The target is a dodecin domain-containing protein.

Target sequence: MTVARVTEITSSSTVSFEDAIKKGIARADETLDQVRGAWVQEQKVVVDSGQITEYRVNLKITFVLKDGESSRVA

Starting nanobody (VHH), numbered sequentially along the chain: EVQLLESGGGLVQPGGSLRLSCAASGRTFSLQSMGWFRQAPGKGREFVATINFLFGKTYYGDSVKGRFTISRDNSKNTAYLQMNSLRAEDTAVYYCAASEEIILGEGLEGLYNYWGQGTQVTVSS

This is the structural model for those sequences.
Amino acid sequence: MTVARVTEITSSSTVSFEDAIKKGIARADETLDQVRGAWVQEQKVVVDSGQITEYRVNLKITFVLKDGESSRVA
Amino acid sequence: EVQLLESGGGLVQPGGSLRLSCAASGRTFSLQSMGWFRQAPGKGREFVATINFLFGKTYYGDSVKGRFTISRDNSKNTAYLQMNSLRAEDTAVYYCAASEEIILGEGLEGLYNYWGQGTQVTVSS
Repeated sequence: MTVARVTEITSSSTVSFEDAIKKGIARADETLDQVRGAWVQEQKVVVDSGQITEYRVNLKITFVLKDGESSRVA
Repeated sequence: EVQLLESGGGLVQPGGSLRLSCAASGRTFSLQSMGWFRQAPGKGREFVATINFLFGKTYYGDSVKGRFTISRDNSKNTAYLQMNSLRAEDTAVYYCAASEEIILGEGLEGLYNYWGQGTQVTVSS
């Protein structure tokens, strides 16, 4: 049996939502073991003078805890 | 509101090949991943393979890695499972699954929102 946890992160890009999502997942992968999924919960833009200046995303990241190793984090 | 229909199952000799297809229909715009699970008689459902749509990355269960290949045809909302070097232990009902999440590793059953009815694969000499 595998126990999975969910954490929320935010990420942004000056280029696109896709880039923001990719960067968010990459950062999660650097800090969490066994990332298994990402749900794009929210997409927002920042606008200045009629132009999009920032693409922001909120992600829910699903990752797996190893047996007996990280159960105390919860 | 997403329906998945598997096809391509059947009887095959050990060492043979089969290609499974899974066609998605309905409100498919929300899908971010598709994959395959299998269930042998008396056993739990086992992860086989998945592909996410964002990166095009594929992930495989250890028992099938190197022998099975998952792919996707975006124009038809269809995922394929090419199964080579089949063994008796590959005998199972194969289920297509689809997710609104970007799957990034071995697929957990709970991450998949939609499931097909299954297609039987039997590997027997």

Every structure and outcome described here came from computational prediction, and none has been tested in the laboratory.

## Candidate 1: F55Y and E106P

The first candidate carried two mutations, F55Y in CDR2 and E106P in CDR3. The binder's Phe55 had rested against Lys22 and Ile25 on the target's helix, while Glu106 had made a backbone hydrogen bond to target Arg36.

The pair gave a better predicted binder than the starting design and became the reference. Pro106 kept the hydrogen bond and added packing against Arg36. Tyr55 stayed on Lys22 but left Ile25, and the binder's Leu54 lost touch with target Ile21. Proline may have steadied the CDR3 loop, but neither mutation was tested alone, so the gain could not be assigned to either.

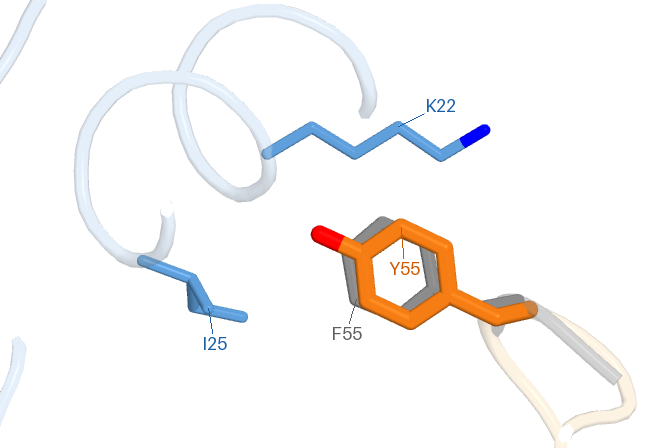
F55Y is shown beside target Lys22 and Ile25, with the old side chain in gray, the new one in orange and the target's residues in blue. In every panel, a dashed line is a polar contact in that particular model; only those that persist from model to model count as bonds in the text.

## Candidate 2: L54D

L54D put an aspartate into CDR2, where leucine had lain against Glu18 and Lys22 of the target's helix.

This was computed to be highly unfavorable, and the binder could no longer be placed reliably on the target. The leucine had probably been covering the nonpolar stems of those two charged residues. Aspartate is too short and polar to do that, and its charge may have been repelled by Glu18.

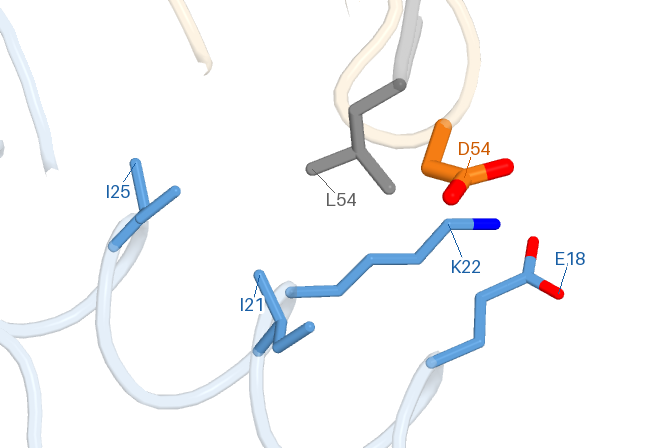
L54D is shown with target Glu18, Ile21, Lys22 and Ile25.

## Candidate 3: Y55T

Next door, Y55T exchanged the ring that leaned on target Lys22 for a small, branched side chain.

The candidate was a poorer predicted binder than the reference. Thr55 only grazed Lys22. An aromatic face can lie along the methylene groups of a lysine, and threonine presumably lacked the reach and surface to replace it.

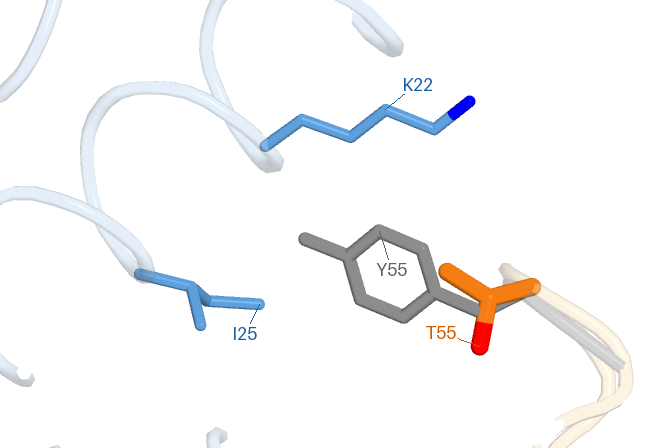
Y55T is shown with target Lys22 and Ile25.

## Candidate 4: L104I

L104I swapped a CDR3 leucine for its isomer. Leu104 had sat between the target's helix and a neighboring strand, touching Ile25, Val35, Arg36 and Gly37, with a main-chain hydrogen bond to the backbone of Arg36.

The mutation was computed to be unfavorable. Ile104 preserved the hydrogen bond and the contacts with Ile25 and Gly37, but no longer packed against Val35 or Arg36. Because the two side chains match in size and are both hydrophobic, the loss was probably a matter of shape: isoleucine branches closer to the backbone.

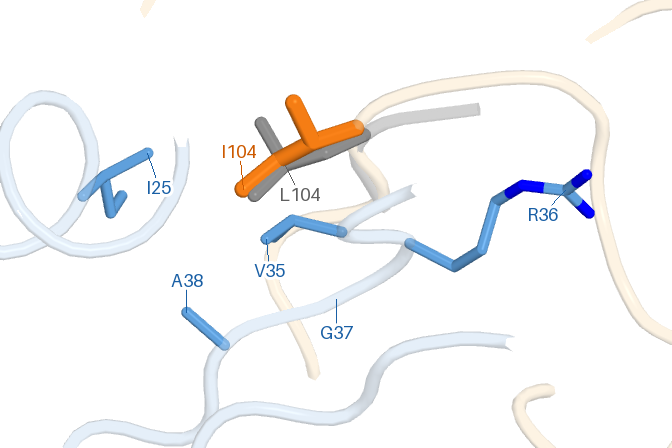
L104I is shown with target Ile25, Val35, Arg36, Gly37 and Ala38.

## Candidate 5: L104N

L104N replaced the same leucine, seated against target Ile25 and Val35 through Gly37, with a polar residue of similar outline.

A far poorer predicted binder resulted, with no dependable bound arrangement. An amide gives up hydrogen bonds to water when it is buried, and the hydrocarbon of Ile25 and Val35 probably offered nothing in return.

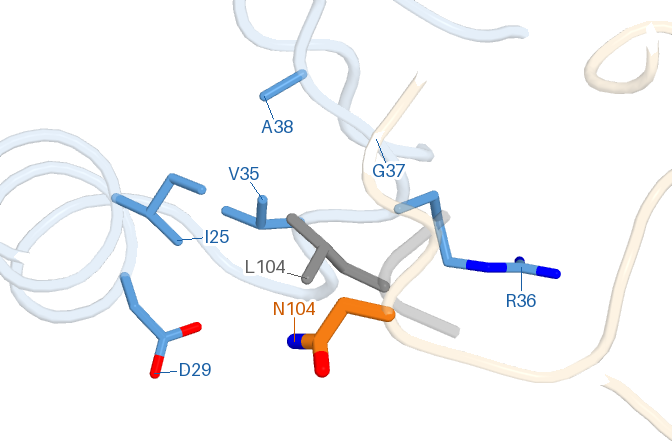
L104N is shown with target Ile25, Asp29, Val35, Arg36, Gly37 and Ala38.

## Candidate 6: I102M

I102M changed a CDR3 residue whose main chain had been hydrogen bonded to the backbone of target Ala38, in the manner of paired strands.

The computed effect was strongly unfavorable, and the prediction did not settle on a trustworthy complex. A backbone bond alone did not explain such sensitivity to the side chain. Isoleucine favors an extended backbone, so the longer, more flexible methionine may have supported the pairing less well or fitted badly beside the target's helix.

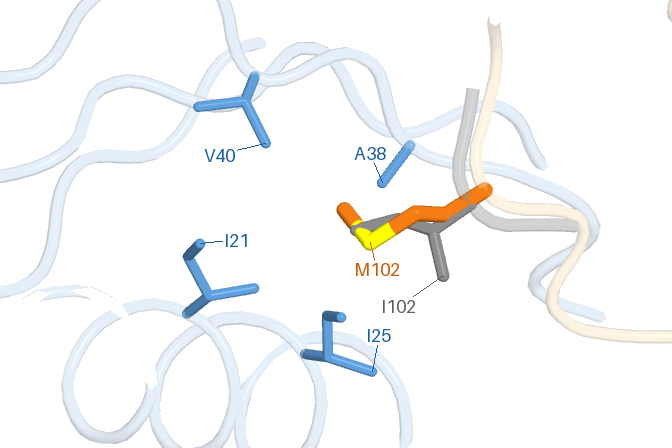
I102M is shown with target Ile21, Ile25, Ala38 and Val40.

## Candidate 7: L104Y

With L104Y, an aromatic ring took the place of the leucine lodged among target Ile25, Val35, Arg36 and Gly37.

This candidate was a much poorer predicted binder, and its position on the target was uncertain. Tyrosine was probably too bulky for a residue whose backbone also had to reach Arg36. Together with the isoleucine and asparagine results, this suggested a site selective for size, shape and nonpolar character.

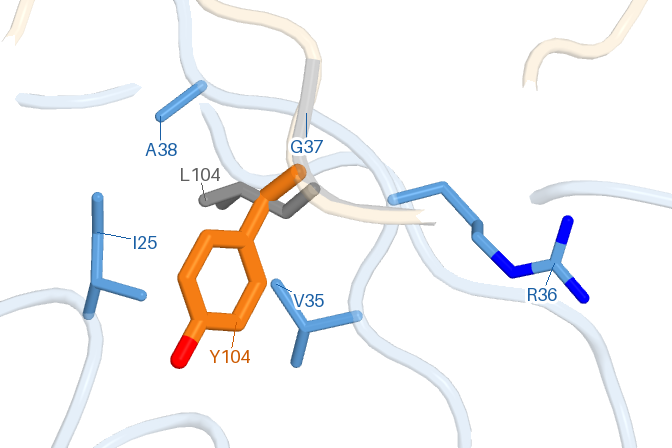
L104Y is shown with target Ile25, Val35, Arg36, Gly37 and Ala38.

## Candidate 8: G105L

G105L added a side chain to a CDR3 glycine that had only brushed target Val35 and Arg36.

It was computed to be very unfavorable, leaving no credible docked structure. The glycine's slight contacts did not account for this. Glycine can adopt backbone angles that strain other residues, so the loop may have needed it to turn, or there may have been no room for leucine.

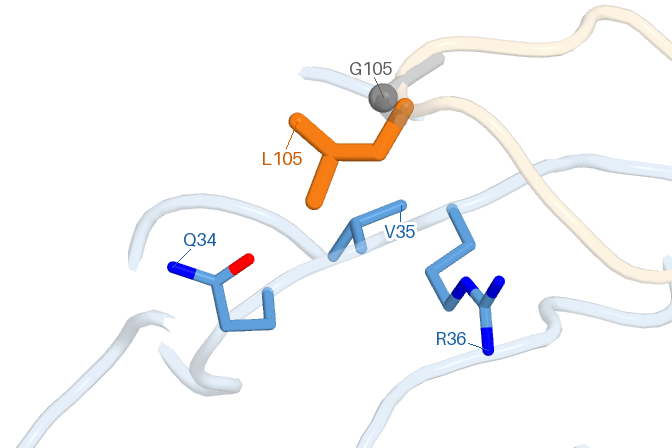
G105L is shown with target Gln34, Val35 and Arg36.

## Candidate 9: I103S

The binder's Ile103 had made only glancing contact with target Arg36 and Gly37, and I103S made it small and polar.

The outcome was a poorer predicted binder. Ser103 still skimmed Arg36 but not Gly37, too small a difference to be a clear explanation. Isoleucine may have helped keep the chain extended between binder residues 102 and 104, both of which bonded to the target's backbone.

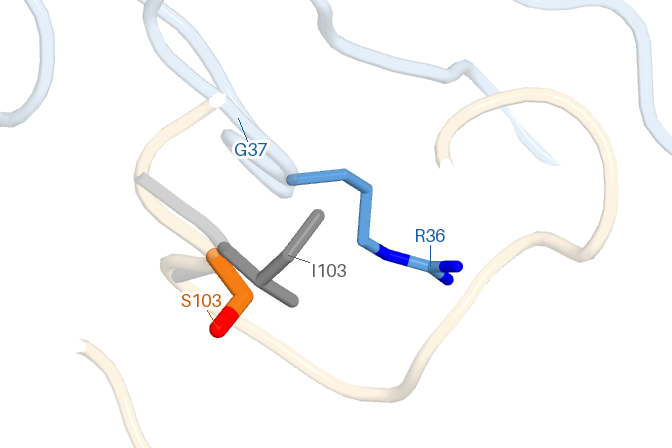
I103S is shown with target Arg36 and Gly37.

## Candidate 10: I102L

I102L moved the branch point of the binder residue whose backbone paired with target Ala38.

The calculation rated this mutation unfavorable. Leu102 retained the hydrogen bond, and in CDR2 Leu54 regained target Ile21 while Tyr55 regained Ile25. The contacts therefore did not explain the decline. Like methionine, leucine lacks a branch next to the backbone, which may have mattered for the local fit.

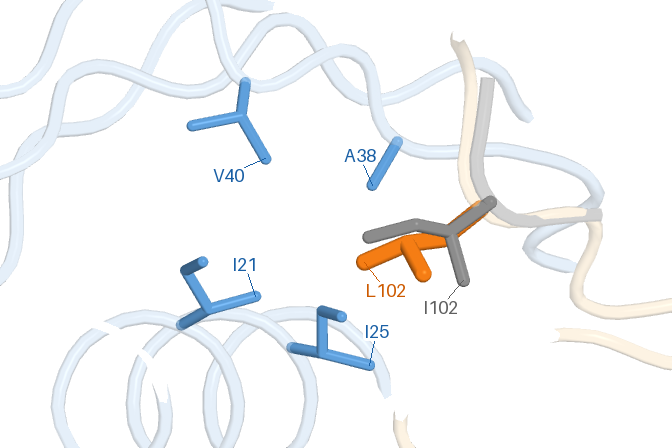
I102L is shown with target Ile21, Ile25, Ala38 and Val40.

## Candidate 11: I102V and P106D

Two CDR3 mutations came together here. I102V shortened the residue paired with target Ala38, and P106D replaced the proline that had both packed against Arg36 and hydrogen bonded to it.

The combination was a far poorer predicted binder, for which no convincing binding mode emerged. Valine kept the early branch but removed a carbon, while aspartate gave up proline's rigidity and added a charge. Either could have been responsible, so the candidate did not show whether valine alone would be tolerated.

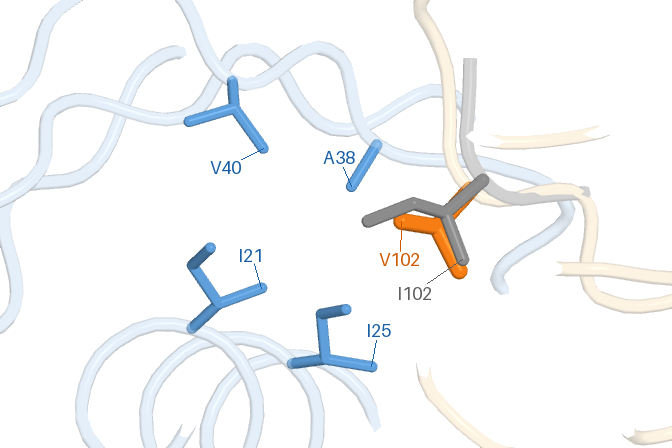
I102V is shown with target Ile21, Ile25, Ala38 and Val40.

## Candidate 12: L111Y

Later in CDR3, L111Y enlarged a leucine that had rested on Arg36 and Thr62 of the target's sheet.

This substitution was computed to be unfavorable. Tyr111 made only faint contact with those residues, and the binder's Pro106 and Leu108 both stopped packing against Arg36. The ring may have disturbed the way this stretch of loop closed around the arginine.

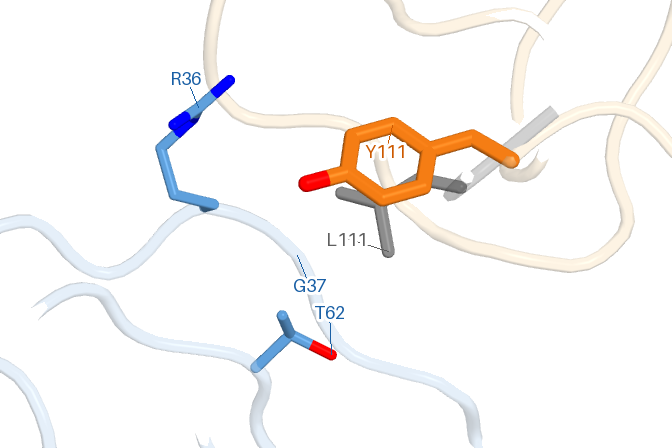
L111Y is shown with target Arg36, Gly37 and Thr62.

## Candidate 13: L54F

L54F introduced an aromatic ring in CDR2, where the reference's leucine had touched target Glu18 and Lys22.

The candidate was a better predicted binder and took over as the reference. Phe54 kept both contacts and also reached Ile21, while the adjacent Tyr55 returned to target Ile25. A broad nonpolar face probably covered this side of the helix more fully, which agreed with the large predicted loss for aspartate at the same position.

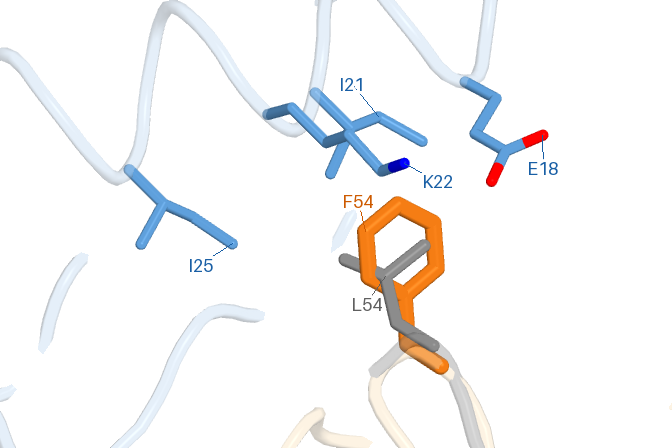
L54F is shown with target Glu18, Ile21, Lys22 and Ile25.

## Candidate 14: E101W

E101W replaced a CDR3 glutamate that had lain against target Ala38 and Trp39 with tryptophan.

The mutation was computed to be favorable, and it was carried forward in the new reference. Trp101 held on to Ala38 and Trp39, added Gly37, and extended to Lys60, Ile61 and Thr62 on another strand. Target Gly37 has no side chain, which probably left room for the flat indole to settle on sheet surface that glutamate had left uncovered.

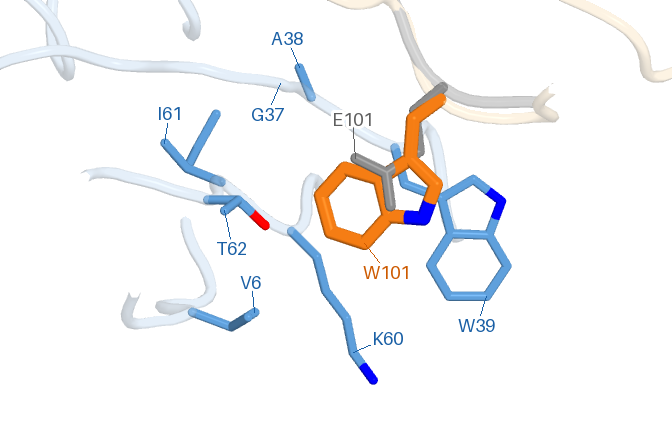
E101W is shown with target Val6, Gly37, Ala38, Trp39, Lys60, Ile61 and Thr62.

## Candidate 15: F54L and G105T

F54L restored leucine in place of the phenylalanine on target Glu18, Ile21 and Lys22. Alongside it, G105T altered the CDR3 glycine that had lightly touched Arg36.

Together they made a poorer predicted binder. Leu54 reached the same helix residues, and Thr105 packed against Arg36. However, the binder's Pro106 lost both its hydrogen bond and its packing with Arg36, and Leu104 lost target Val35. Both mutations may have contributed, since leucine had already trailed phenylalanine at 54 and an earlier side chain at 105 had been costly.

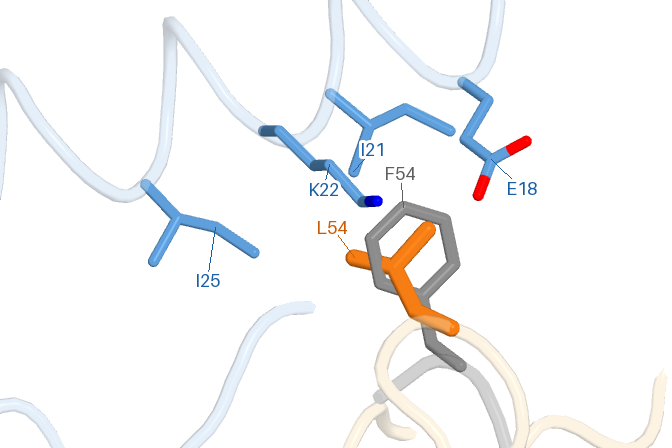
F54L is shown with target Glu18, Ile21, Lys22 and Ile25.

## Candidate 16: L108S

L108S trimmed a CDR3 leucine that had leaned on target Arg36 down to serine.

The prediction was unfavorable. Ser108 found no lasting partner on the target, Pro106 again lost its hold on Arg36, and Leu104 lost Val35. Leu108 had probably covered the arginine's nonpolar stem and helped brace the loop around it.

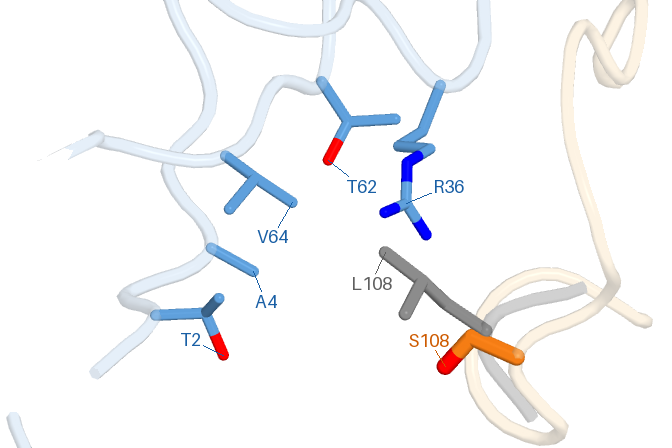
L108S is shown with target Thr2, Ala4, Arg36, Thr62 and Val64.

## Candidate 17: L111D

L111D placed a negative charge near target Arg36, at a binder position where the reference's leucine had packed against Thr62.

The candidate was a much poorer predicted binder. Asp111 did form a salt bridge with Arg36, but the packing on Thr62 disappeared, as did the contacts of Pro106 with Arg36 and of Leu104 with Val35. The ion pair apparently did not repay the lost nonpolar contact and the cost of stripping water from a carboxylate. With tyrosine also disfavored, the position seemed to suit a medium-sized aliphatic residue.

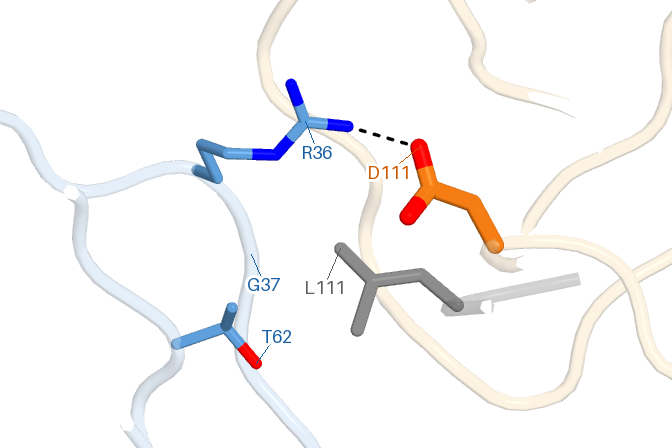
L111D is shown with target Arg36, Gly37 and Thr62.

## The resulting design

The best design overall was candidate 14, which carried L54F, F55Y, E101W and E106P. It was a far better predicted binder than the starting nanobody, although confidence in its modelled interface was only moderate.

Final sequence: EVQLLESGGGLVQPGGSLRLSCAASGRTFSLQSMGWFRQAPGKGREFVATINFFYGKTYYGDSVKGRFTISRDNSKNTAYLQMNSLRAEDTAVYYCAASEWIILGPGLEGLYNYWGQGTQVTVSS

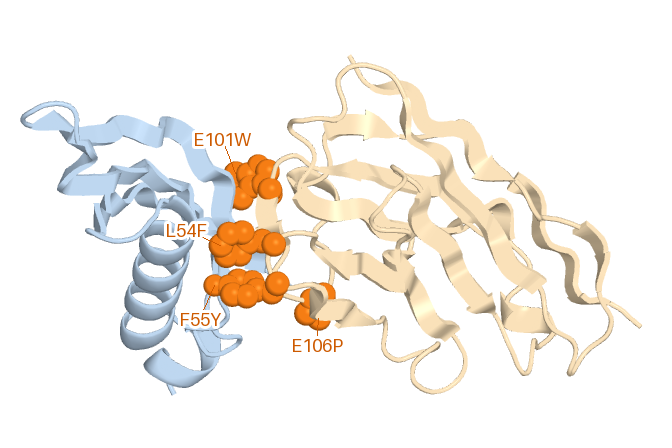
The whole final complex is shown with the target in pale blue, the binder in pale orange and the side chains that differ from the start as orange spheres.

## What the target wants

The predictions favor a largely nonpolar binder surface spanning the target's helix and sheet. On the helix, they favor aromatic side chains in CDR2, with Phe54 over target Glu18, Ile21 and Lys22, and Tyr55 over Lys22 and Ile25. On the sheet, they favor a large flat ring at binder position 101, where tryptophan reached from target Gly37–Trp39 across to Lys60–Thr62.

In CDR3, the models favor keeping the backbone hydrogen bonds from Ile102 to target Ala38 and from Leu104 to target Arg36. Even isomer swaps were disfavored at these two positions. The binder's Ile103 and Gly105 also appear worth keeping despite their light contacts. Around Arg36 and Thr62, the favored binder residues are Leu108 and Leu111, together with Pro106, whose individual contribution was never isolated.

The predictions argue against aspartate at binder positions 54 and 111, even where it can form a salt bridge, and against small polar residues at 55, 103, 104 and 108. They also disfavor added bulk at 104, 105 and 111. Among the positions tried, larger side chains improved predicted binding on their own only at 54 and 101.